A phenylalanine on a helix, next to a sheet lined with polar and charged side chains, is the landmark of this site on the DUF3558 domain-containing protein from Nocardia cyriacigeorgica.

Target sequence: MRRLLKHLIVGAMVPALAACSGASIGNSDLTPEPSVATSTTSSIARIDRTVRDLCKPLLEFFENELRLVNVKFGPEDNLNAPYGTFGSCSIVGRESQNGFAQVYEGGGQEASFLESVGFKRMGGYSADVWLLDKRPRRIEVSVRVGDWIGSLRIHAELAYTATGKLDITDKIVDDSVEFMIRITREIQQ

The starting minibinder has 63 residues: MKRRVEVELPGGIKIKIEYDVADDDDDDDDDDVIIFRFKLDDGSIVVIAINPKNDSAAVEIYK

Predicted starting complex, target first:
Amino acid sequence: MRRLLKHLIVGAMVPALAACSGASIGNSDLTPEPSVATSTTSSIARIDRTVRDLCKPLLEFFENELRLVNVKFGPEDNLNAPYGTFGSCSIVGRESQNGFAQVYEGGGQEASFLESVGFKRMGGYSADVWLLDKRPRRIEVSVRVGDWIGSLRIHAELAYTATGKLDITDKIVDDSVEFMIRITREIQQ
Amino acid sequence: MKRRVEVELPGGIKIKIEYDVADDDDDDDDDDVIIFRFKLDDGSIVVIAINPKNDSAAVEIYK
């Protein structure tokens, strides 16, 4: 007998009305119990993180480095949720999603899959990097930092600066990779 | 234009993805993909590559 209790509700980030539907039953095990306080080992203090710890730096990157105007957090992002081992964040602009990032602890290695679908390995960084370069319309960056994966997709087609449409330059590609390495490293701490 | 894709995983789990694409002219390298990642309740990571030209999907699952 098969239970279809578990359904990952993931907004494919569309303007406003992305609905990921399916059986949303059975994931009501949202017990509110923080029950245990402190580890008794000589533990390294952990940083309590929320999804905001990904989303806020991402929005700042889009505003300050990409110079995009009229961008905001996606409506389906739950910024106050505990981060856990998987998080994602969308940045929406005036007309469409401008960005989407995911940072998560991976148990497997997706490099060969990414390469099989067109990503290319990039050298010269302090982490493993794969790029799907579909400029001028889009790029996607995937980085591996330790056991964690960070990915960022930037959609330029309907992304606007104060002076016109976003132009994804080589500098922007480099800055995006470095941002993703940094945030992926920070989130796992 | 909005596209909708449904991917069924082993065990009957269904993932519905809705995403925007530009119009279908000339950005359409035949091998273009958009990647979506999901974490299942058992901790598995699902990586889905969708070809926006024809909505075909390739899926890998990592435990």

That landmark is the target's Phe113, and the binder meets the site with three strands and an acidic loop. All structures and binding effects here are computed, and only experiments could confirm them. Each candidate edits the parent, the best binder so far.

## Candidate 1

Changing aspartate 32 to isoleucine is computed to be unfavorable. This loop aspartate forms a salt bridge with target Arg138 and rests against target Lys134, whereas isoleucine only grazes Arg138. The basic patch probably prefers an acidic partner.

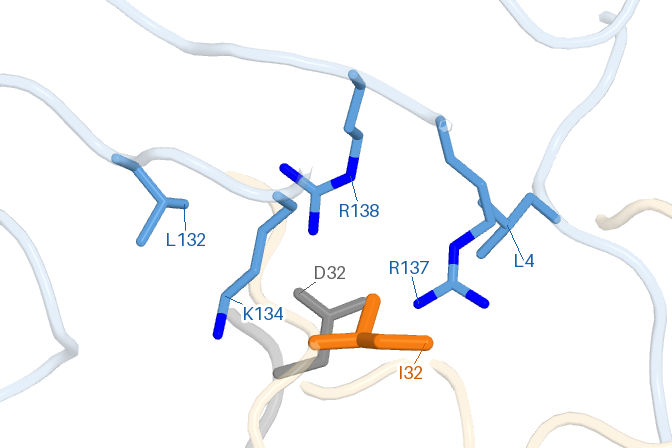
Aspartate 32 (gray) to isoleucine (orange), with target residues in blue, including Lys134 and Arg138. Each close-up shows one of several predicted models, with close polar atoms joined by dashes; the discussion ignores those that don't recur across predictions.

## Candidate 2

With isoleucine 34 to alanine and tyrosine 62 to glutamate, the modelled interaction gets much weaker. In strand 3, alanine keeps target Arg153 but no longer reaches Arg138. In strand 5, glutamate gives up the tyrosine's packing on target Gly108 and Gln109; it hydrogen-bonds to the backbone of Glu110 but brings like charges together. Either edit could be responsible.

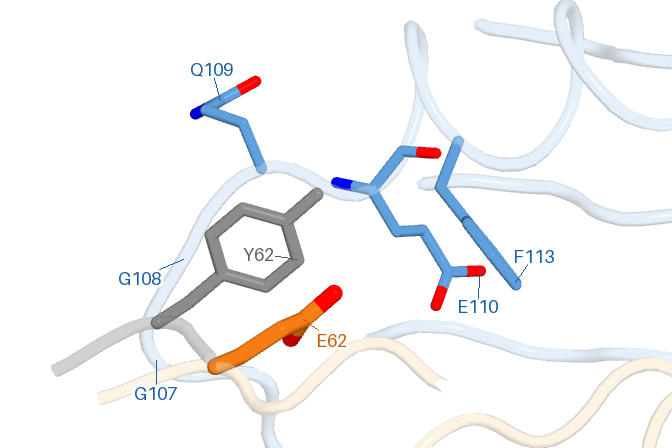
Tyrosine 62 to glutamate, near target Gly108, Gln109 and Glu110.

## Candidate 3

Aspartate 29 to threonine plus arginine 37 to glutamate is computed to be strongly unfavorable. No reliable binding arrangement emerges. In the parent, Asp29 pairs with target Lys134, while Arg37 in strand 3 bridges target Glu110 and Glu140 and hydrogen-bonds to Tyr104 and Ser151. An acid there would plausibly be repelled, though the loop edit may also contribute.

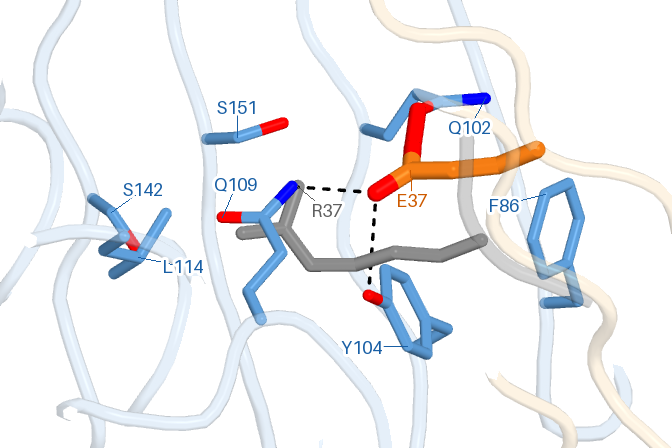
Arginine 37 to glutamate, among target Phe86, Gln102, Tyr104 and Ser151.

## Candidate 4

Isoleucine 35 to valine and alanine 49 to leucine weaken the modelled interaction. Valine retains target Phe119, Glu140 and Arg153, and leucine in strand 4 still meets target Phe113 and Val117. The binder shifts, however, and its Ala58 leaves Phe113, perhaps because leucine crowds the helix.

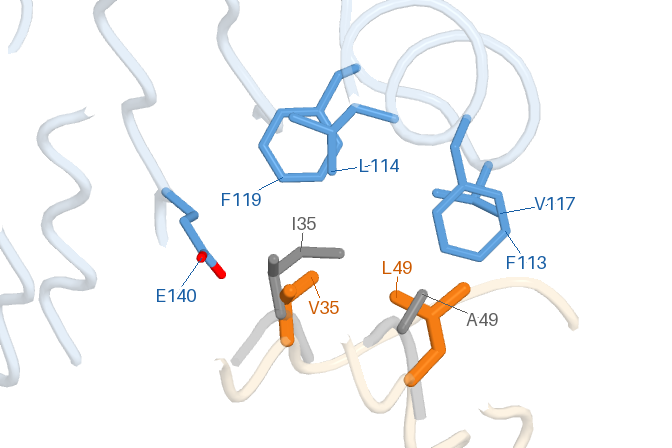
Isoleucine 35 to valine and alanine 49 to leucine, beside target Phe113, Val117 and Phe119.

## Candidate 5

Valine 59 to tyrosine is computed to be favorable, and this candidate becomes the parent. Both side chains in strand 5 only skim target Phe113, with tyrosine also brushing Ile9. The benefit may be indirect: the binder resettles, its Phe36 meeting target Arg153 and its Asp29 packing against Lys134, although its Arg37 loses the bridge to Glu140.

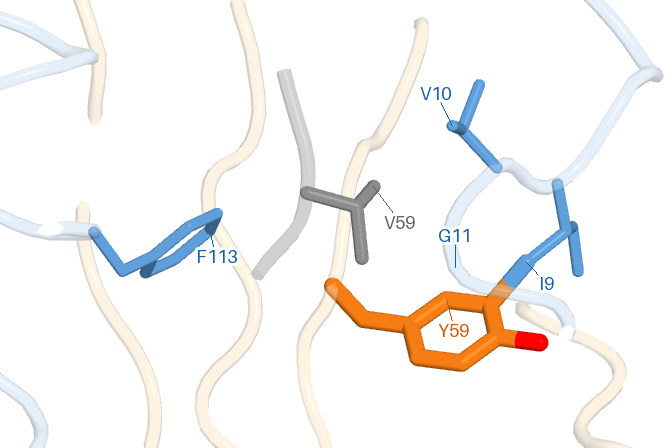
Valine 59 to tyrosine, near target Ile9 and Phe113.

## Candidate 6

Glutamate 8 to arginine with serine 56 to glutamine leaves the modelled interaction essentially unchanged, so the parent stays. Position 8 in strand 1 has no lasting target contact either way, and position 56 in strand 5 loses only a glancing one with target Leu5.

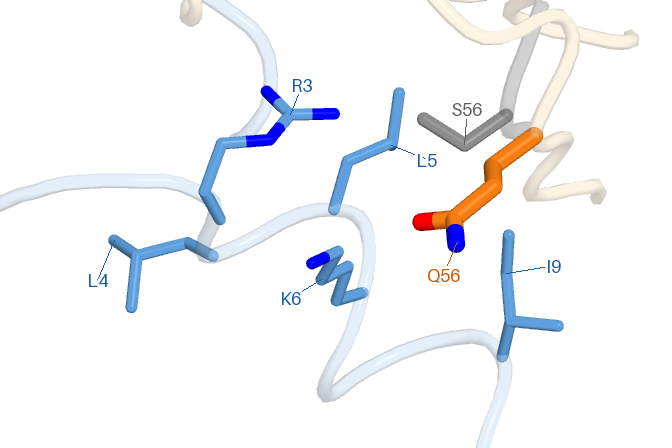
Serine 56 to glutamine, near target Leu5 and Lys6.

## Candidate 7

The modelled interaction gets far weaker with isoleucine 34 to aspartate and tyrosine 62 to lysine. The binder finds no dependable placement. Both new charges look complementary, facing target Arg138 and Arg153 at position 34 and Glu110 at position 62. Together they apparently cannot replace the packing of isoleucine and tyrosine.

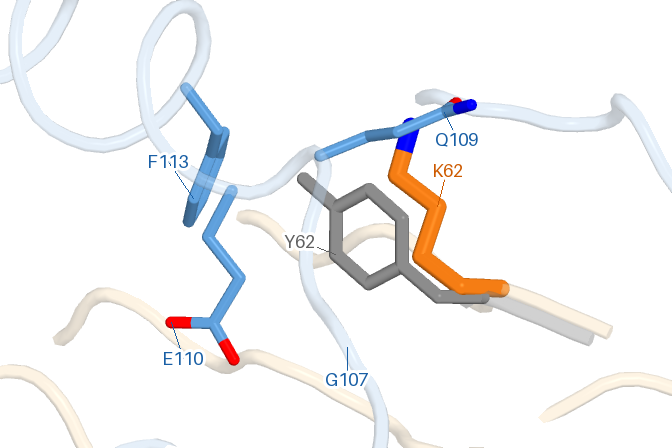
Tyrosine 62 to lysine, overlaid on the parent's pose near target Gln109 and Glu110.

## Candidate 8

Lysine 39 to glutamate and tyrosine 59 to arginine are together computed to be unfavorable. Glutamate in strand 3 keeps the lysine's hydrogen bond to target Thr85 and its packing on Phe86, while arginine still skims Phe113. Binder Phe36 leaves target Arg153, and binder Asp32 loses a bridge to Arg137. Removing the tyrosine may undo its earlier benefit.

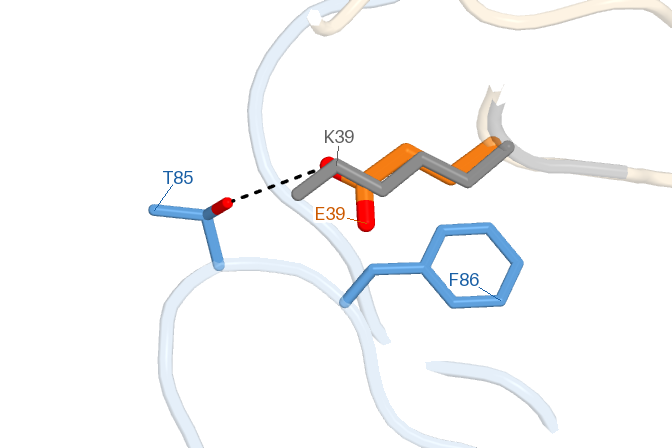
Lysine 39 to glutamate, beside target Thr85 and Phe86, with the parent overlaid on the new pose.

## Candidate 9

Phenylalanine 36 to lysine with serine 56 to valine is computed to be roughly neutral, and neither is kept. Lysine in strand 3 trades packing on target Arg153 for Phe100, staying near the arginine's like charge. Valine, like serine, hardly reaches target Leu5. Phenylalanine seems dispensable here.

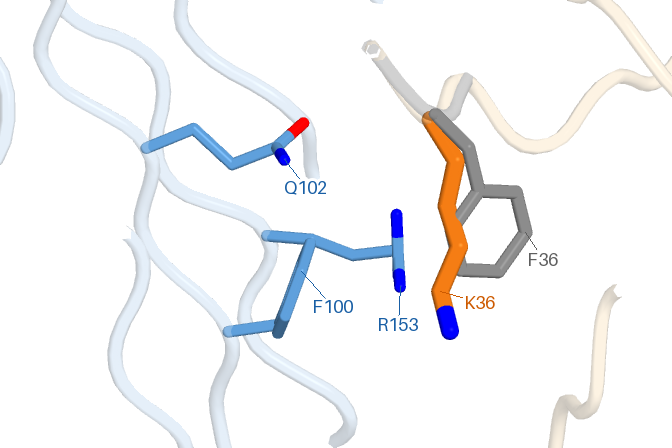
Phenylalanine 36 to lysine, near target Phe100 and Arg153.

## Candidate 10

Glutamate 60 to lysine and tyrosine 62 to phenylalanine make little difference to the modelled interaction, and the parent stands. Either charge at position 60 in strand 5 lies against target Phe113. Phenylalanine preserves the contacts with target Gly107, Gln109 and Glu110, suggesting that the ring matters more than the hydroxyl.

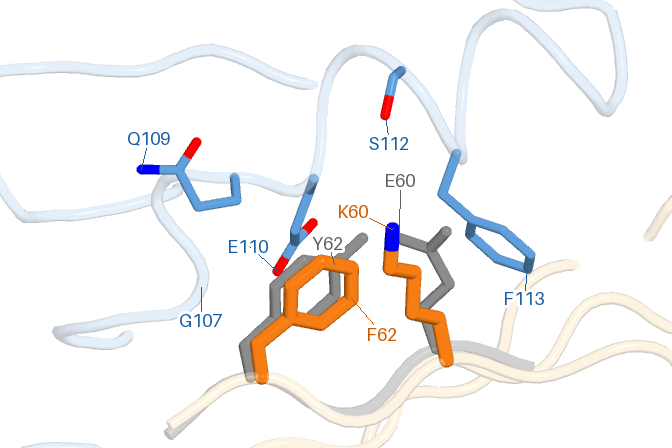
Glutamate 60 to lysine and tyrosine 62 to phenylalanine, by target Glu110 and Phe113, with the parent overlaid on the new pose.

## Candidate 11

With aspartate 31 to glutamate and arginine 37 to serine, the modelled interaction holds about level, and the parent remains. Either loop acid only brushes target Val117 and Lys134. Serine keeps target Phe86 and the hydrogen bonds to Gln102 and Tyr104, but loses Ser142, Ser151 and the Glu110 salt bridge. That bridge therefore appears optional.

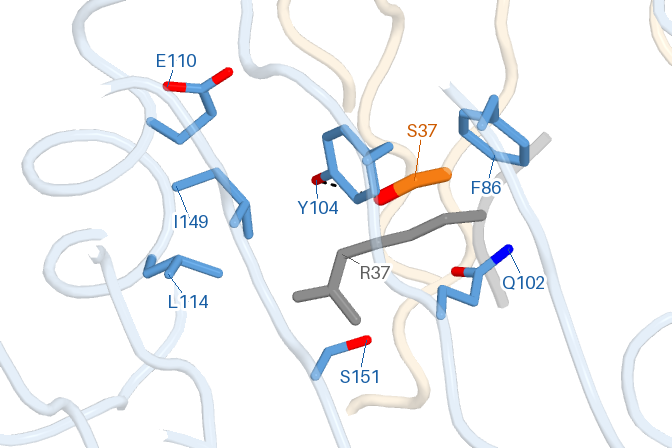
Arginine 37 to serine, among target Gln102, Tyr104, Glu110 and Ser151.

## Candidate 12

Aspartate 29 to glutamate with arginine 37 to leucine is computed to be highly unfavorable. No credible complex forms. Glutamate retains the charge that pairs with target Lys134 and Arg137, whereas leucine's side chain cannot hydrogen-bond to target Tyr104 as arginine and serine do. Lost polarity is the likelier cause, although neither edit is tested alone.

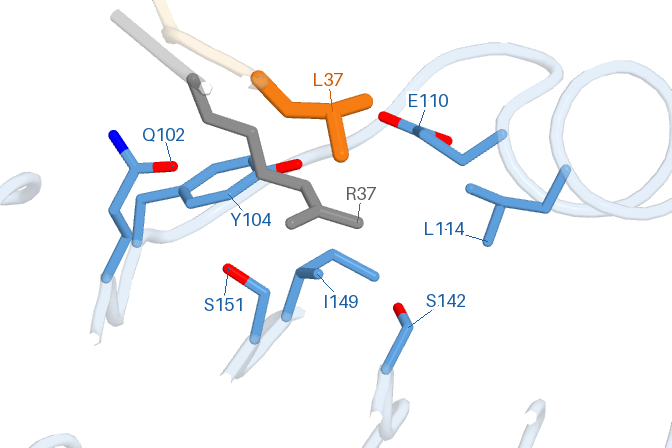
Arginine 37 to leucine, among target Tyr104, Glu110, Ser142 and Ser151.

## Candidate 13

On changing isoleucine 34 to methionine and isoleucine 35 to valine, the modelled interaction gets stronger, and both carry forward. Methionine keeps the packing on target Arg138 and Arg153. Valine adds target Leu114 and a backbone hydrogen bond with Glu140, while binder Arg37 regains its Glu140 bridge. The strand may seat better. Valine also appears in candidate 4, which casts suspicion on the leucine there.

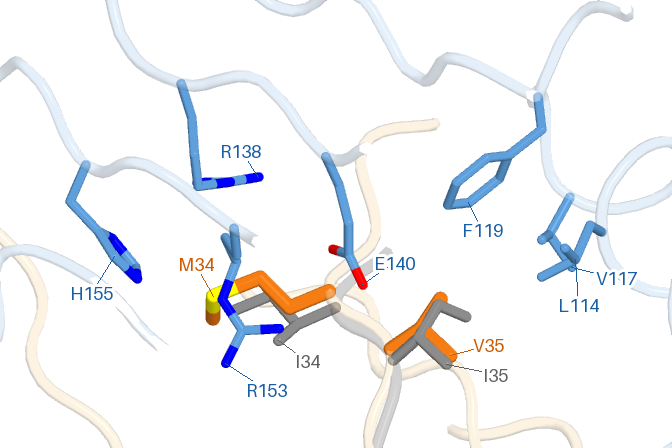
Isoleucine 34 to methionine and isoleucine 35 to valine, by target Leu114, Arg138, Glu140 and Arg153.

## Candidate 14

Aspartate 27 to threonine and alanine 58 to lysine are computed to be favorable, giving a new parent. The loop aspartate has no persistent partner, but threonine packs against target Arg137 and hydrogen-bonds to it. Lysine in strand 5 contacts target Phe113 as alanine does, perhaps through its long hydrocarbon stem. Either could offset the Glu140 bridge that binder Arg37 loses again.

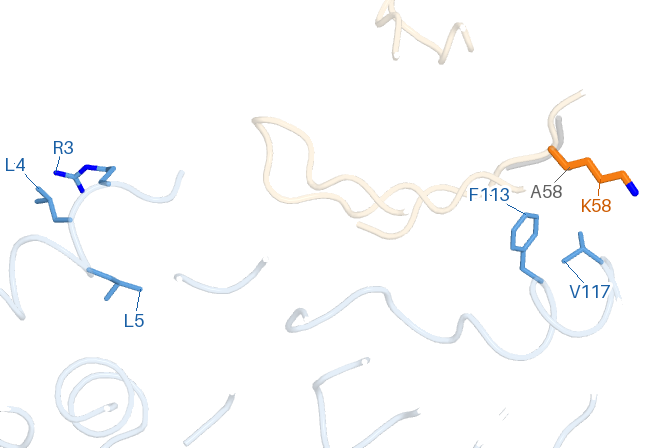
Alanine 58 to lysine, near target Phe113 and Val117.

## Candidate 15

Alanine 22 to phenylalanine and lysine 58 to phenylalanine give a weaker modelled interaction. The loop ring at 22 adds target Ser96 and Leu158 to the existing Glu157 contact, and the ring at 58 stays on target Phe113. Binder Met34 loses target His155 as the complex shifts, but the contacts offer no clear explanation.

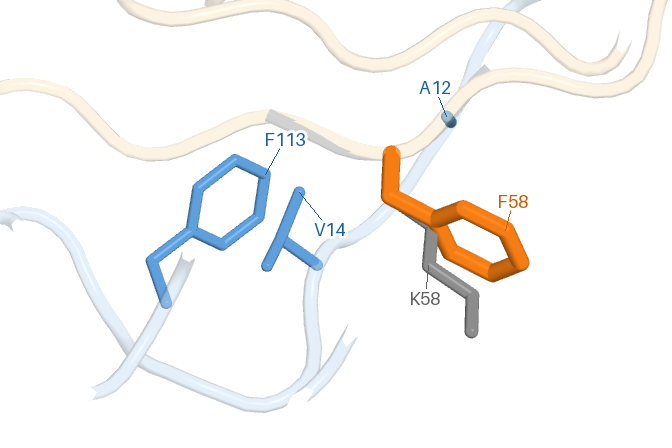
Lysine 58 to phenylalanine, beside target Phe113, with the parent overlaid on the new pose.

## Candidate 16

Leucine 40 to asparagine with proline 52 to histidine is computed to be unfavorable. Position 40 in strand 3 makes no regular target contact, and loop position 52 only grazes target Arg138, before and after. The effect is probably indirect, since binder Thr27 loses its hydrogen bond to target Arg137 and binder Asp32 slips off Lys134.

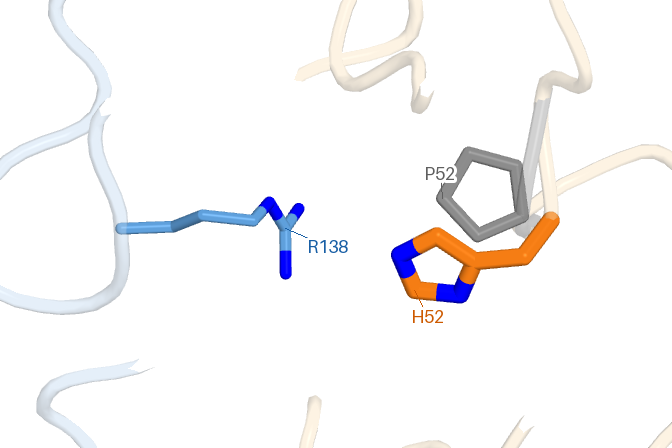
Proline 52 to histidine, near target Arg138, with the parent overlaid on the new pose.

## Candidate 17

The modelled interaction weakens with threonine 27 to aspartate and phenylalanine 36 to glutamine. Aspartate forms a salt bridge with target Arg137 in place of threonine's hydrogen bond and packing, but binder Asp29 loses its own bridge there, so the acids may compete. Glutamine moves from target Arg153 to Phe100, as lysine does without apparent cost in candidate 9.

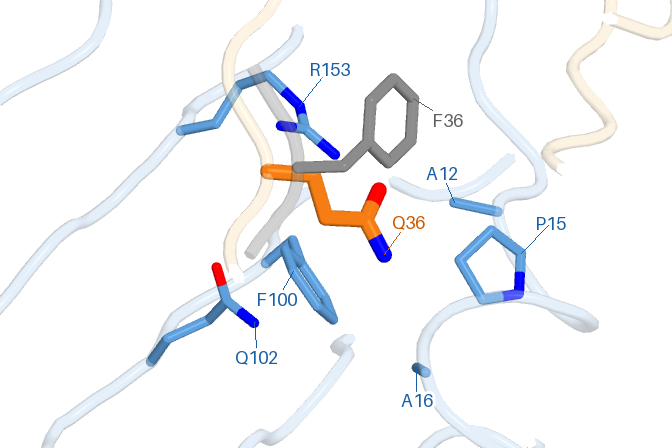
Phenylalanine 36 to glutamine, near target Phe100 and Arg153, with the parent overlaid on the new pose.

## Candidate 18

Aspartate 25 to phenylalanine and proline 52 to leucine strengthen the modelled interaction, and both are kept. The loop aspartate sits near the like charge of target Glu157; phenylalanine removes that pairing and packs against target Arg137, which binder Thr27 and Asp29 release. Leucine, like proline, scarcely meets target Arg138. The contacts point toward phenylalanine, but the edits are not separated.

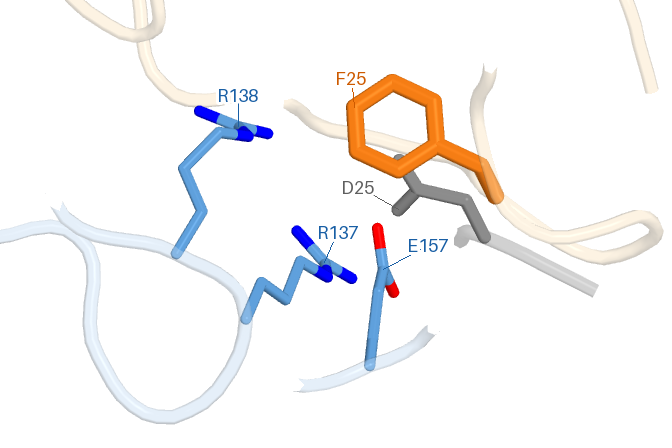
Aspartate 25 to phenylalanine, near target Arg137, Arg138 and Glu157.

## What the target wants

Candidate 18 is the best overall, with a confidently modelled interface and a far stronger predicted interaction than the start. It carries Phe25, Thr27, Met34, Val35, Leu52, Lys58 and Tyr59.

Final sequence: MKRRVEVELPGGIKIKIEYDVADDFDTDDDDDVMVFRFKLDDGSIVVIAINLKNDSAKYEIYK

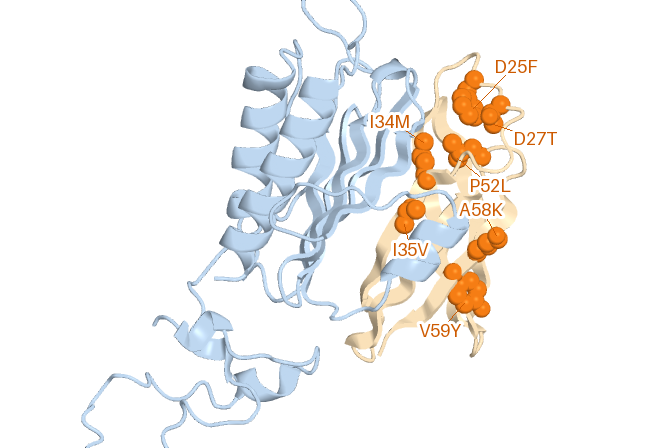
The final complex, with the target pale blue, the binder pale orange and side chains changed from the start as orange spheres.

Along binder strand 3, the predictions favor methionine at 34 against target Arg138, Arg153 and His155, valine at 35 against Phe119, and arginine or serine at 37, hydrogen-bonding to Tyr104. Binder Lys39 and Ile45 cover target Phe86, while binder Val47, Ala49, Lys58 and Glu60 surround Phe113. Tyrosine suits position 59, and an aromatic ring suits 62. In the loop, the predictions favor aspartates at 29 and 32 for target Lys134 and Arg138, with phenylalanine at 25 against Arg137.

They argue against isoleucine at 32 and, less certainly because these edits come in pairs, against glutamate or leucine at 37, alanine or aspartate at 34, a charge at 62 and added bulk at 49.